Antibody substitutions against a helix-turn-helix regulator

An arginine sits in a loop-adjacent turn of helix on the target, a helix-turn-helix transcriptional regulator from Eubacteriales, and the heavy and light chains of an antibody Fv meet around it. All structures and outcomes here come from a model's predictions, and none from experiment.

Target: MNVGQVIREKRLAKNMTQQELADRVQITQSMLCQIERGSKIPTILLAWEIAKVLDFELNDYVSEKS

Starting Fv: VH: EVQLVESGGGLMRPGGSLKLSCAASGFTFNNALMSWVRQTPEKRLEWVAYILSDGSSTYYADTEKGRFTISRDNAKNTLYLQLSSLKIEDTAMYYCVREDTSQDEILYWGQGTSVTVSS VL: DIKMTQSPSSMYASLGERVTFTCKASQDIIKLLSWFQQRPGKSPKTLIYRASNLEDGVPSRFSGSGSGQDYSLTISSLEYEDMGVYFCLQIVNTHDTFGGGTKLELK

Predicted structure:
Amino acid sequence: MNVGQVIREKRLAKNMTQQELADRVQITQSMLCQIERGSKIPTILLAWEIAKVLDFELNDYVSEKS
Amino acid sequence: EVQLVESGGGLMRPGGSLKLSCAASGFTFNNALMSWVRQTPEKRLEWVAYILSDGSSTYYADTEKGRFTISRDNAKNTLYLQLSSLKIEDTAMYYCVREDTSQDEILYWGQGTSVTVSS
Amino acid sequence: DIKMTQSPSSMYASLGERVTFTCKASQDIIKLLSWFQQRPGKSPKTLIYRASNLEDGVPSRFSGSGSGQDYSLTISSLEYEDMGVYFCLQIVNTHDTFGGGTKLELK
Repeated sequence: MNVGQVIREKRLAKNMTQQELADRVQITQSMLCQIERGSKIPTILLAWEIAKVLDFELNDYVSEKS
Repeated sequence: EVQLVESGGGLMRPGGSLKLSCAASGFTFNNALMSWVRQTPEKRLEWVAYILSDGSSTYYADTEKGRFTISRDNAKNTLYLQLSSLKIEDTAMYYCVREDTSQDEILYWGQGTSVTVSS
Repeated sequence: DIKMTQSPSSMYASLGERVTFTCKASQDIIKLLSWFQQRPGKSPKTLIYRASNLEDGVPSRFSGSGSGQDYSLTISSLEYEDMGVYFCLQIVNTHDTFGGGTKLELK
């Protein structure tokens, strides 16, 4: 799984909407949709903020192919 | 109640152009990811394109090879599909579709507008 | 693009029978799969989202299951209104793809 798919899976497991997650990390819902579908790769700082909100460890996924 | 009403279909010759419209009501249009999906005479469903809720990006199936353009006017609650360089294989019923990106599902389909391309 | 293969392409069944349709993806789609029903002359309608979640208003005789690349839709006891074509869809990436459909006909 790429980082976007991990984010999507963790968000859905928490029953959180894209808008809720996007608001908490201060991006648009459209930007989050692009990240989750793999058309955009988040910066390391943004990925860290998303992982913190979704309560998972980013280190498990830093070696994914890009 | 949610309504999606497509229009602009018709009978065309190969090489022609046509612009489809979809009038949306009953929901907050500018919060919705919108798509065009077509159904061929063989009844296969093919995704054509989608556009993000704010119009910031568009995505297309490889089969159009740049011949189609999806757009939206959030002030008019209207979705568009510009068809260009039409081919016989573009013959289909074209559906306007609203997606719920928070649930990863397609919520609503319009009634469709028919496009026939024949020589 | 992720290829979605549905089987069978058509089937005949009797009222009250249990029927199962399958959908196979060319790669892992992490349960991001929907099932649609299209009755004759109508637009498609969502039955199942995220592999196993029943859409509101859909009868409980419908159920979905699967993971990875292999998914199925089951009707526990076929009713007359269930005649039509059933499609699967993946929305994992930027290119949505549908399966080829399964036509269900009354025996």

Numbering is sequential along each chain. Antibody residues are marked heavy or light, and the others are the target's. That arginine is Arg37, initially paired with heavy Glu99 and light Asp96. Each variant is built on the current lead and compared with it.

Q: Would heavy glutamine 103 to threonine, heavy aspartate 104 to glutamate and light asparagine 93 to glycine tighten or loosen the predicted grip?

A: Tighten it, and all three carry forward. In CDR-L3, light Gly93 makes a backbone hydrogen bond to Arg37, which the asparagine only grazed, and light Thr94 bonds to the arginine's backbone. Glycine's flexibility may let the loop settle there. In CDR-H3, heavy 103 has no steady contact either way, and heavy 104 loses its salt bridge to Arg8. No single substitution can take the credit.

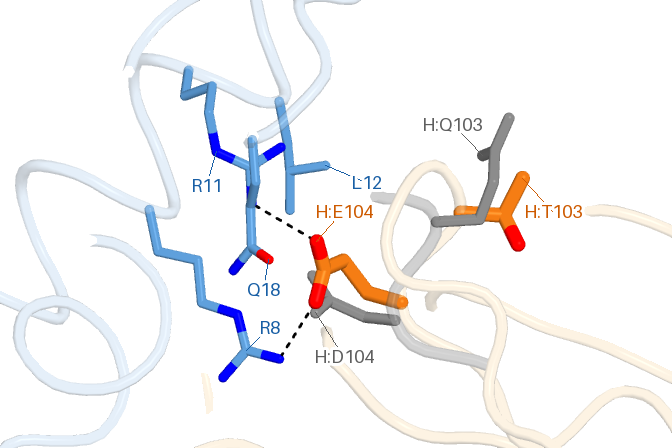
Heavy aspartate 104 to glutamate and glutamine 103 to threonine near Arg8, Arg11, Leu12 and Gln18, with old side chains gray, new ones orange and target residues blue. The close-ups each come from a single predicted structure, whose polar contacts are dashed; the description keeps to bonds found in a majority of the models.

Q: Predicted gain, loss or no change from heavy serine 53 to asparagine?

A: Gain, and this becomes the current lead. The CDR-H2 serine hydrogen-bonds to Gln29, whereas the asparagine just brushes Gln29 and Ser30. The benefit may be indirect, since heavy Asn31 now bonds through its backbone to Gln29, and heavy Ser56 bonds to Ser30.

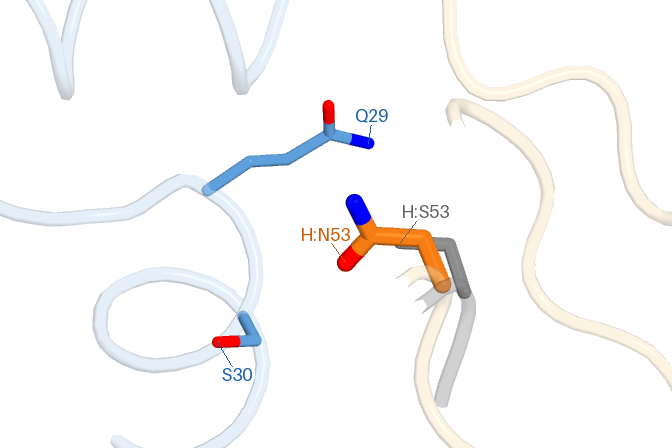
Heavy serine 53 to asparagine beside Gln29 and Ser30.

Q: Is light glycine 93 to glutamate an upgrade in the model?

A: No, a large downgrade. The backbone bond to Arg37 survives and light Val92 regains one to Arg8, so the contacts do not explain it. The glutamate finds no salt bridge and may strain a turn that suits glycine.

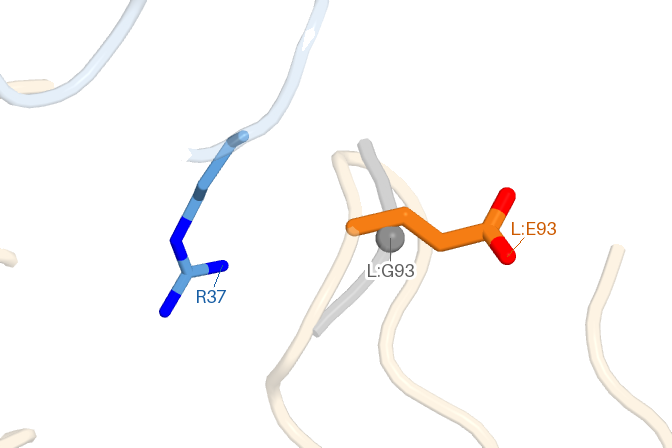
Light glycine 93 to glutamate beside Arg37.

Q: Do heavy tyrosine 50 to phenylalanine, heavy leucine 52 to glutamate and light leucine 32 to serine tighten or loosen the modelled complex?

A: They loosen it greatly, leaving no reliable placement. In the current lead, heavy Tyr50 of CDR-H2 rests against Arg37, heavy Leu52 covers Ser30, Cys33 and Gln34, and light Leu32 of CDR-L1 lies on Arg8 and Leu12. Replacing both leucines with polar residues probably costs packing, though the blame cannot be divided.

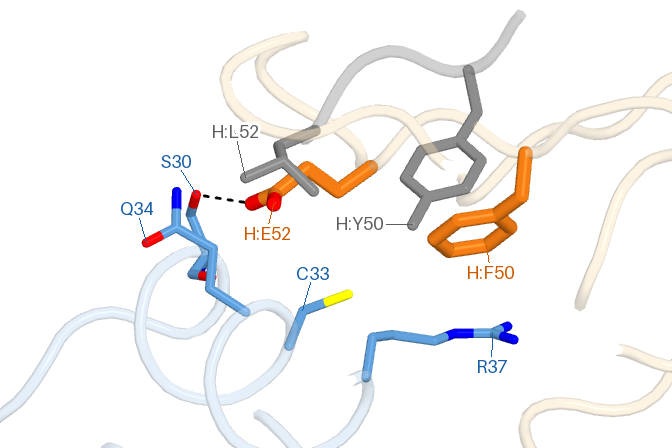
Heavy leucine 52 to glutamate and tyrosine 50 to phenylalanine, with Ser30, Cys33, Gln34 and Arg37.

Q: Is the heavy serine 102 to tyrosine variant expected to bind more poorly than the current lead?

A: Yes, it is the poorer predicted binder. The CDR-H3 serine hardly reaches Thr17, while the ring lies against Thr17 and Gln19. Added contact does not help here, perhaps because these polar residues offer an aromatic ring little reward.

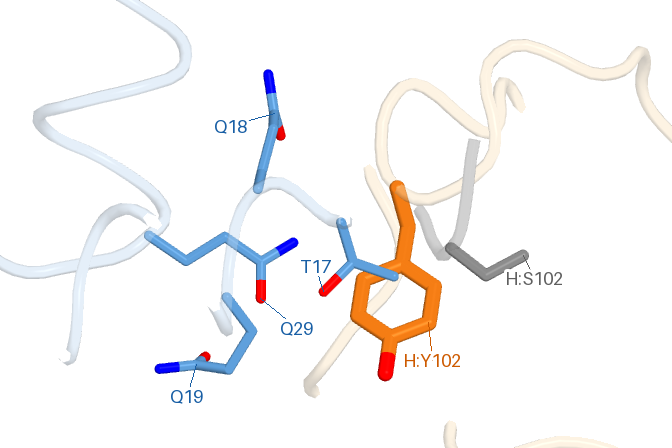
Heavy serine 102 to tyrosine near Thr17, Gln18, Gln19 and Gln29.

Q: Would light aspartate 96 to asparagine tighten or loosen the computed grip?

A: Loosen it. This CDR-L3 side chain keeps its size but loses its charge, and the salt bridge to Arg37 becomes a hydrogen bond. The bonds from heavy Asn31 and heavy Ser56 also go. The arginine appears to need a charged partner here.

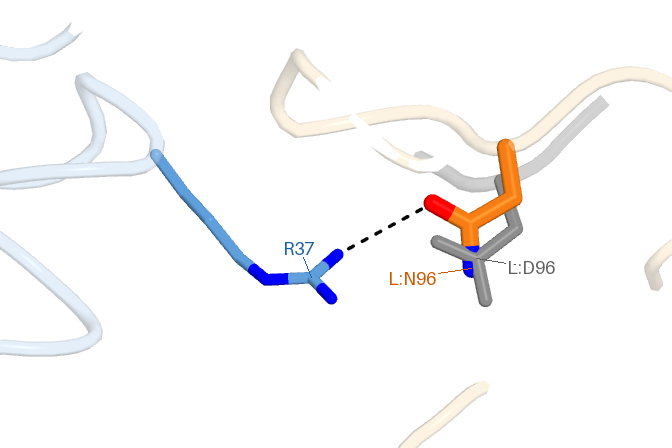
Light aspartate 96 to asparagine beside Arg37.

Q: Gain, loss or no change in predicted binding from light aspartate 96 to tryptophan?

A: A large loss. The salt bridge disappears, the ring makes only glancing contact with Arg37, and heavy Tyr50 no longer rests on that arginine. Bulk probably adds crowding to the cost of the missing charge.

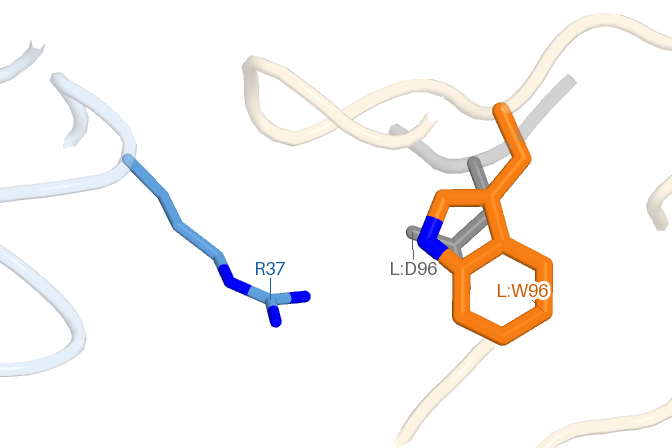
Light aspartate 96 to tryptophan beside Arg37.

Q: Is heavy tyrosine 59 to tryptophan a predicted upgrade?

A: No, a steep downgrade. The CDR-H2 tyrosine hydrogen-bonds to Gln34 and Ser39, while tryptophan merely leans on them. Heavy Ser57 loses its bond to Gln34 too. This polar spot seems to call for the tyrosine's hydroxyl.

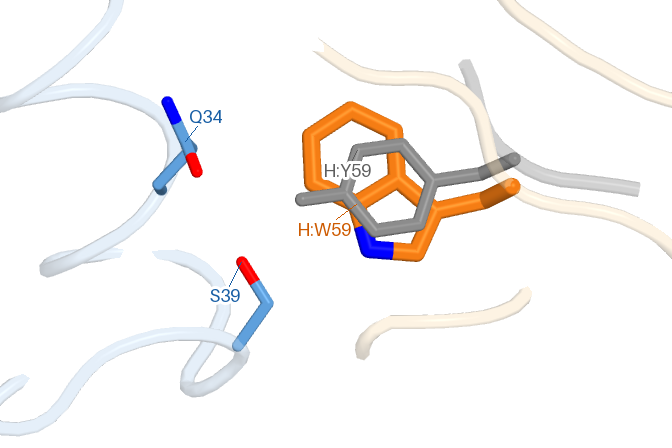
Heavy tyrosine 59 to tryptophan beside Gln34 and Ser39.

Q: In the model, do heavy asparagine 31 to serine, serine 102 to histidine and glutamate 104 to tyrosine tighten or loosen the complex?

A: They loosen it sharply, and no dependable pose emerges. Beforehand, heavy Asn31 of CDR-H1 bonds to Gln29 through its backbone, heavy Ser102 skims Thr17 and heavy Glu104 has no steady partner. Two new rings may disturb CDR-H3, but the cause is not isolated.

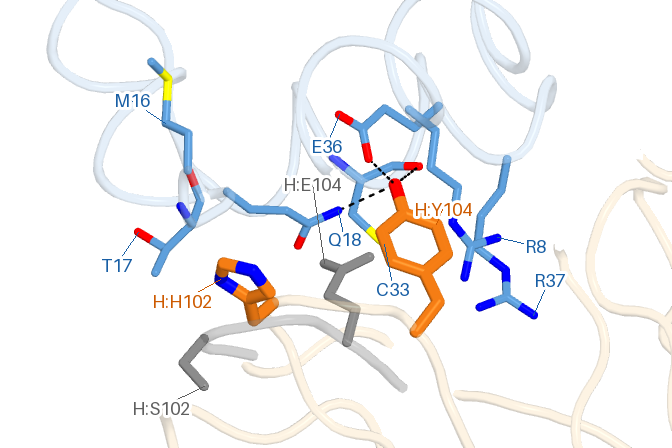
Heavy glutamate 104 to tyrosine and serine 102 to histidine, with target residues including Arg8, Thr17 and Arg37.

Q: Is the light threonine 94 to glutamine variant a poorer predicted binder than the current lead?

A: No, about equivalent, and the threonine stays. Glutamine keeps the backbone-to-backbone bond with Arg37 and trades the threonine's side-chain bond for packing against Ser39. The main chain may matter most at this position.

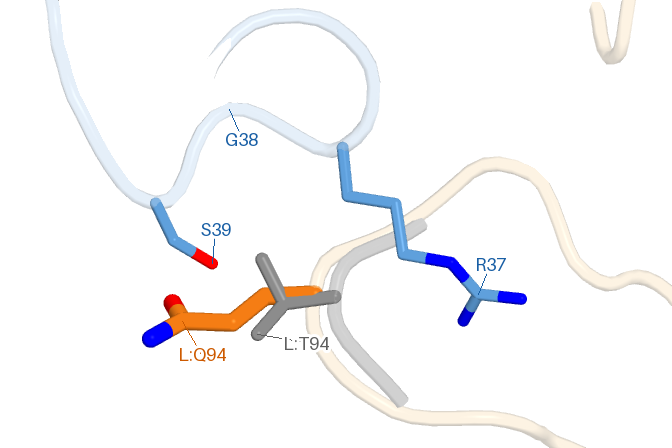
Light threonine 94 to glutamine beside Arg37, Gly38 and Ser39.

Q: Would heavy glutamate 104 to glycine, light glycine 93 to asparagine and light threonine 94 to isoleucine tighten or loosen the modelled grip?

A: Loosen it. Light Asn93 retains the backbone bond to Arg37, but light Ile94 only presses against Arg37 and Ser39, without the threonine's hydrogen bonds. Heavy 104 still lacks a steady contact. A shifted CDR-L3 is a plausible cause, although the three effects are inseparable.

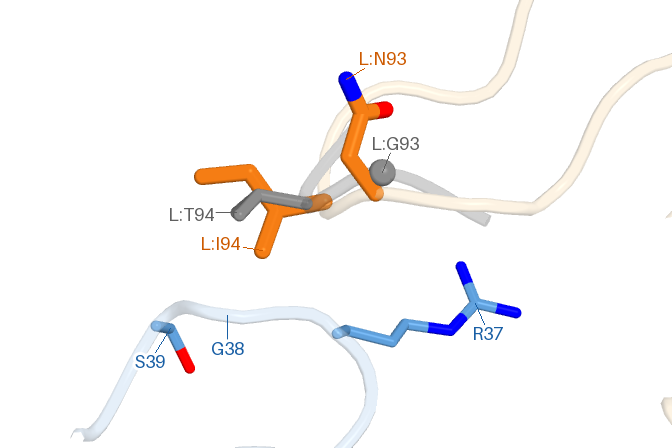
Light threonine 94 to isoleucine and glycine 93 to asparagine near Arg37, Gly38 and Ser39.

Q: Computed gain, loss or no change from heavy tyrosine 50 to aspartate, heavy aspartate 54 to threonine and light isoleucine 91 to aspartate?

A: A large loss, with no trustworthy pose. The substitutions remove the ring against Arg37, the CDR-H2 aspartate bonded to Ser30, and a hydrophobic CDR-L3 side chain whose backbone bonds to Arg8. New acids might seem to suit the arginines, but they may repel heavy Glu99 and light Asp96.

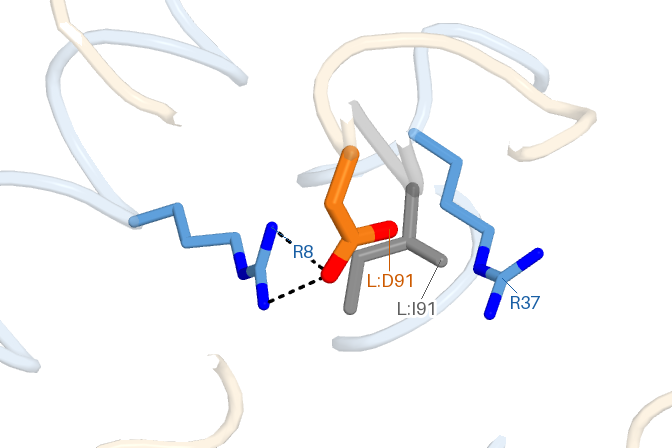
Light isoleucine 91 to aspartate near Arg8 and Arg37.

Q: Is heavy glutamate 104 to serine an upgrade in predicted binding?

A: No, more of a sidegrade, and the glutamate stays. Neither residue touches the target steadily, which probably explains why the charge is dispensable.

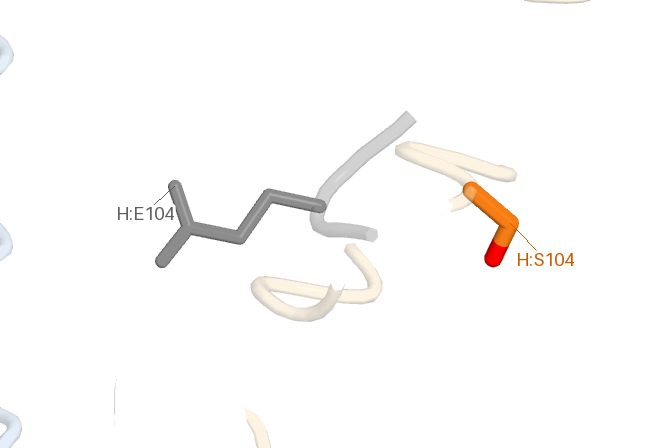
Heavy glutamate 104 to serine, with the old binder laid onto the new pose and no target residue near enough to draw.

Q: Do heavy leucine 52 to phenylalanine, heavy glutamate 104 to aspartate and light isoleucine 91 to methionine tighten or loosen the computed complex?

A: They loosen it considerably. Heavy Phe52 covers the same residues as leucine, light Met91 keeps the backbone bond to Arg8, and heavy Asp104 gains salt bridges to Arg8 and Arg11. However, heavy Asn31 and heavy Ser56 lose their bonds to Gln29 and Ser30. The ring may displace its neighbours, though it is not tested alone.

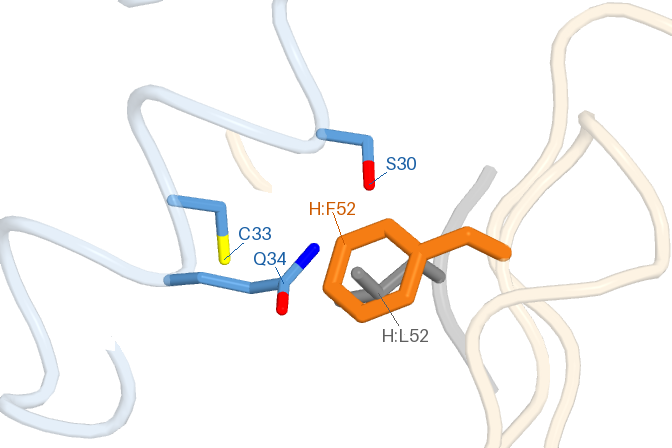
Heavy leucine 52 to phenylalanine against Ser30, Cys33 and Gln34.

Q: With heavy leucine 52 to tyrosine, heavy aspartate 54 to glutamine and light isoleucine 91 to alanine, is the variant a poorer predicted binder?

A: Yes, far poorer, and the model cannot place it with confidence. Larger residues replace the leucine on Cys33 and the aspartate bonded to Ser30, while light 91 shrinks beside Arg8. Crowding, a cavity or both could be responsible.

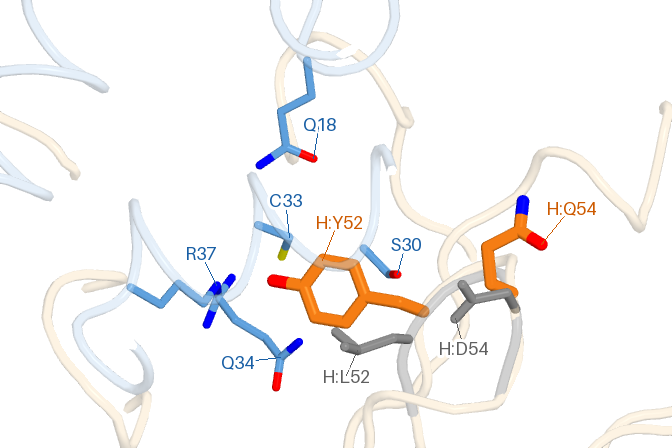
Heavy leucine 52 to tyrosine and aspartate 54 to glutamine, laid onto the earlier design's pose near Ser30, Cys33, Gln34 and Arg37.

Q: Would light leucine 32 to isoleucine tighten or loosen the predicted grip?

A: Tighten it, and the substitution is kept. Both residues lie against Arg8 and Leu12, and heavy Asn53 now rests on Gln29. Isoleucine's branching may fit this nonpolar patch better, though the contacts show little difference.

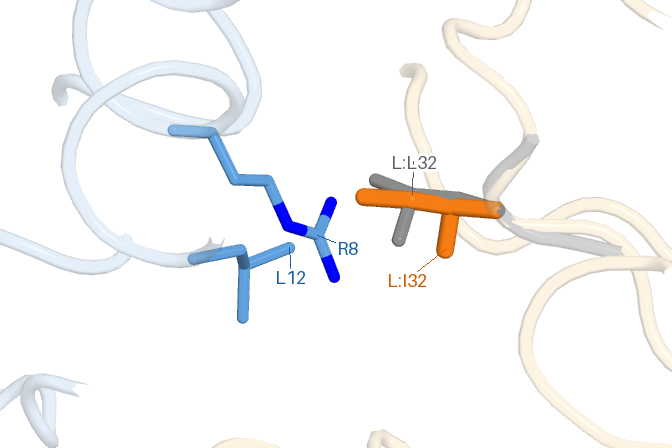
Light leucine 32 to isoleucine against Arg8 and Leu12.

That variant is the best overall, predicted to bind far better than the start and with a confidently modelled interface. It carries heavy Asn53, Thr103 and Glu104 with light Ile32 and Gly93.

Final Fv: VH: EVQLVESGGGLMRPGGSLKLSCAASGFTFNNALMSWVRQTPEKRLEWVAYILNDGSSTYYADTEKGRFTISRDNAKNTLYLQLSSLKIEDTAMYYCVREDTSTEEILYWGQGTSVTVSS VL: DIKMTQSPSSMYASLGERVTFTCKASQDIIKILSWFQQRPGKSPKTLIYRASNLEDGVPSRFSGSGSGQDYSLTISSLEYEDMGVYFCLQIVGTHDTFGGGTKLELK

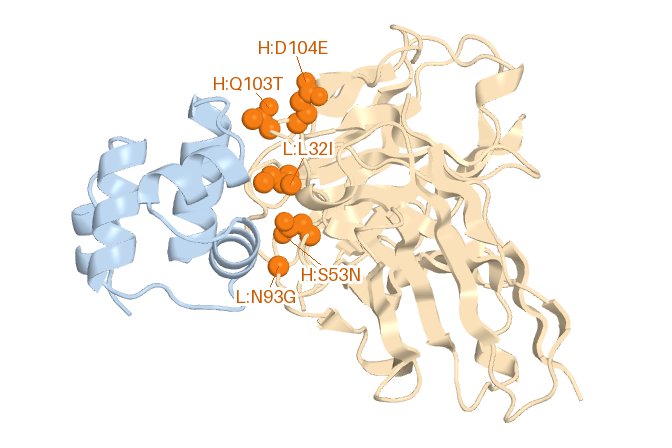
The final complex, with the target pale blue, the binder pale orange and side chains that differ from the start as orange spheres.

The predictions favor surrounding Arg37 with acids at heavy 99 and light 96, tyrosine at heavy 50, and backbone bonds from CDR-L3, with glycine at light 93 and threonine or glutamine at light 94. Along Gln29 to Ser39, they favor leucine at heavy 52 amid polar residues: heavy Asn53, Asp54, Ser56, Ser57 and Tyr59. The helix bearing Arg8 and Leu12 takes branched hydrophobic side chains at light 30 and 32. In the final model, heavy Glu105 also pairs with Arg8 and Arg11, and heavy Thr103 lies along Asn15 to Thr17, while heavy 104 needs no charge.

The predictions discourage neutralizing light 96, putting glutamate at light 93, or using tryptophan at heavy 59 or tyrosine at heavy 102. Every variant replacing heavy Leu52, heavy Tyr50 or light Ile91 also fares much worse, though always alongside other substitutions.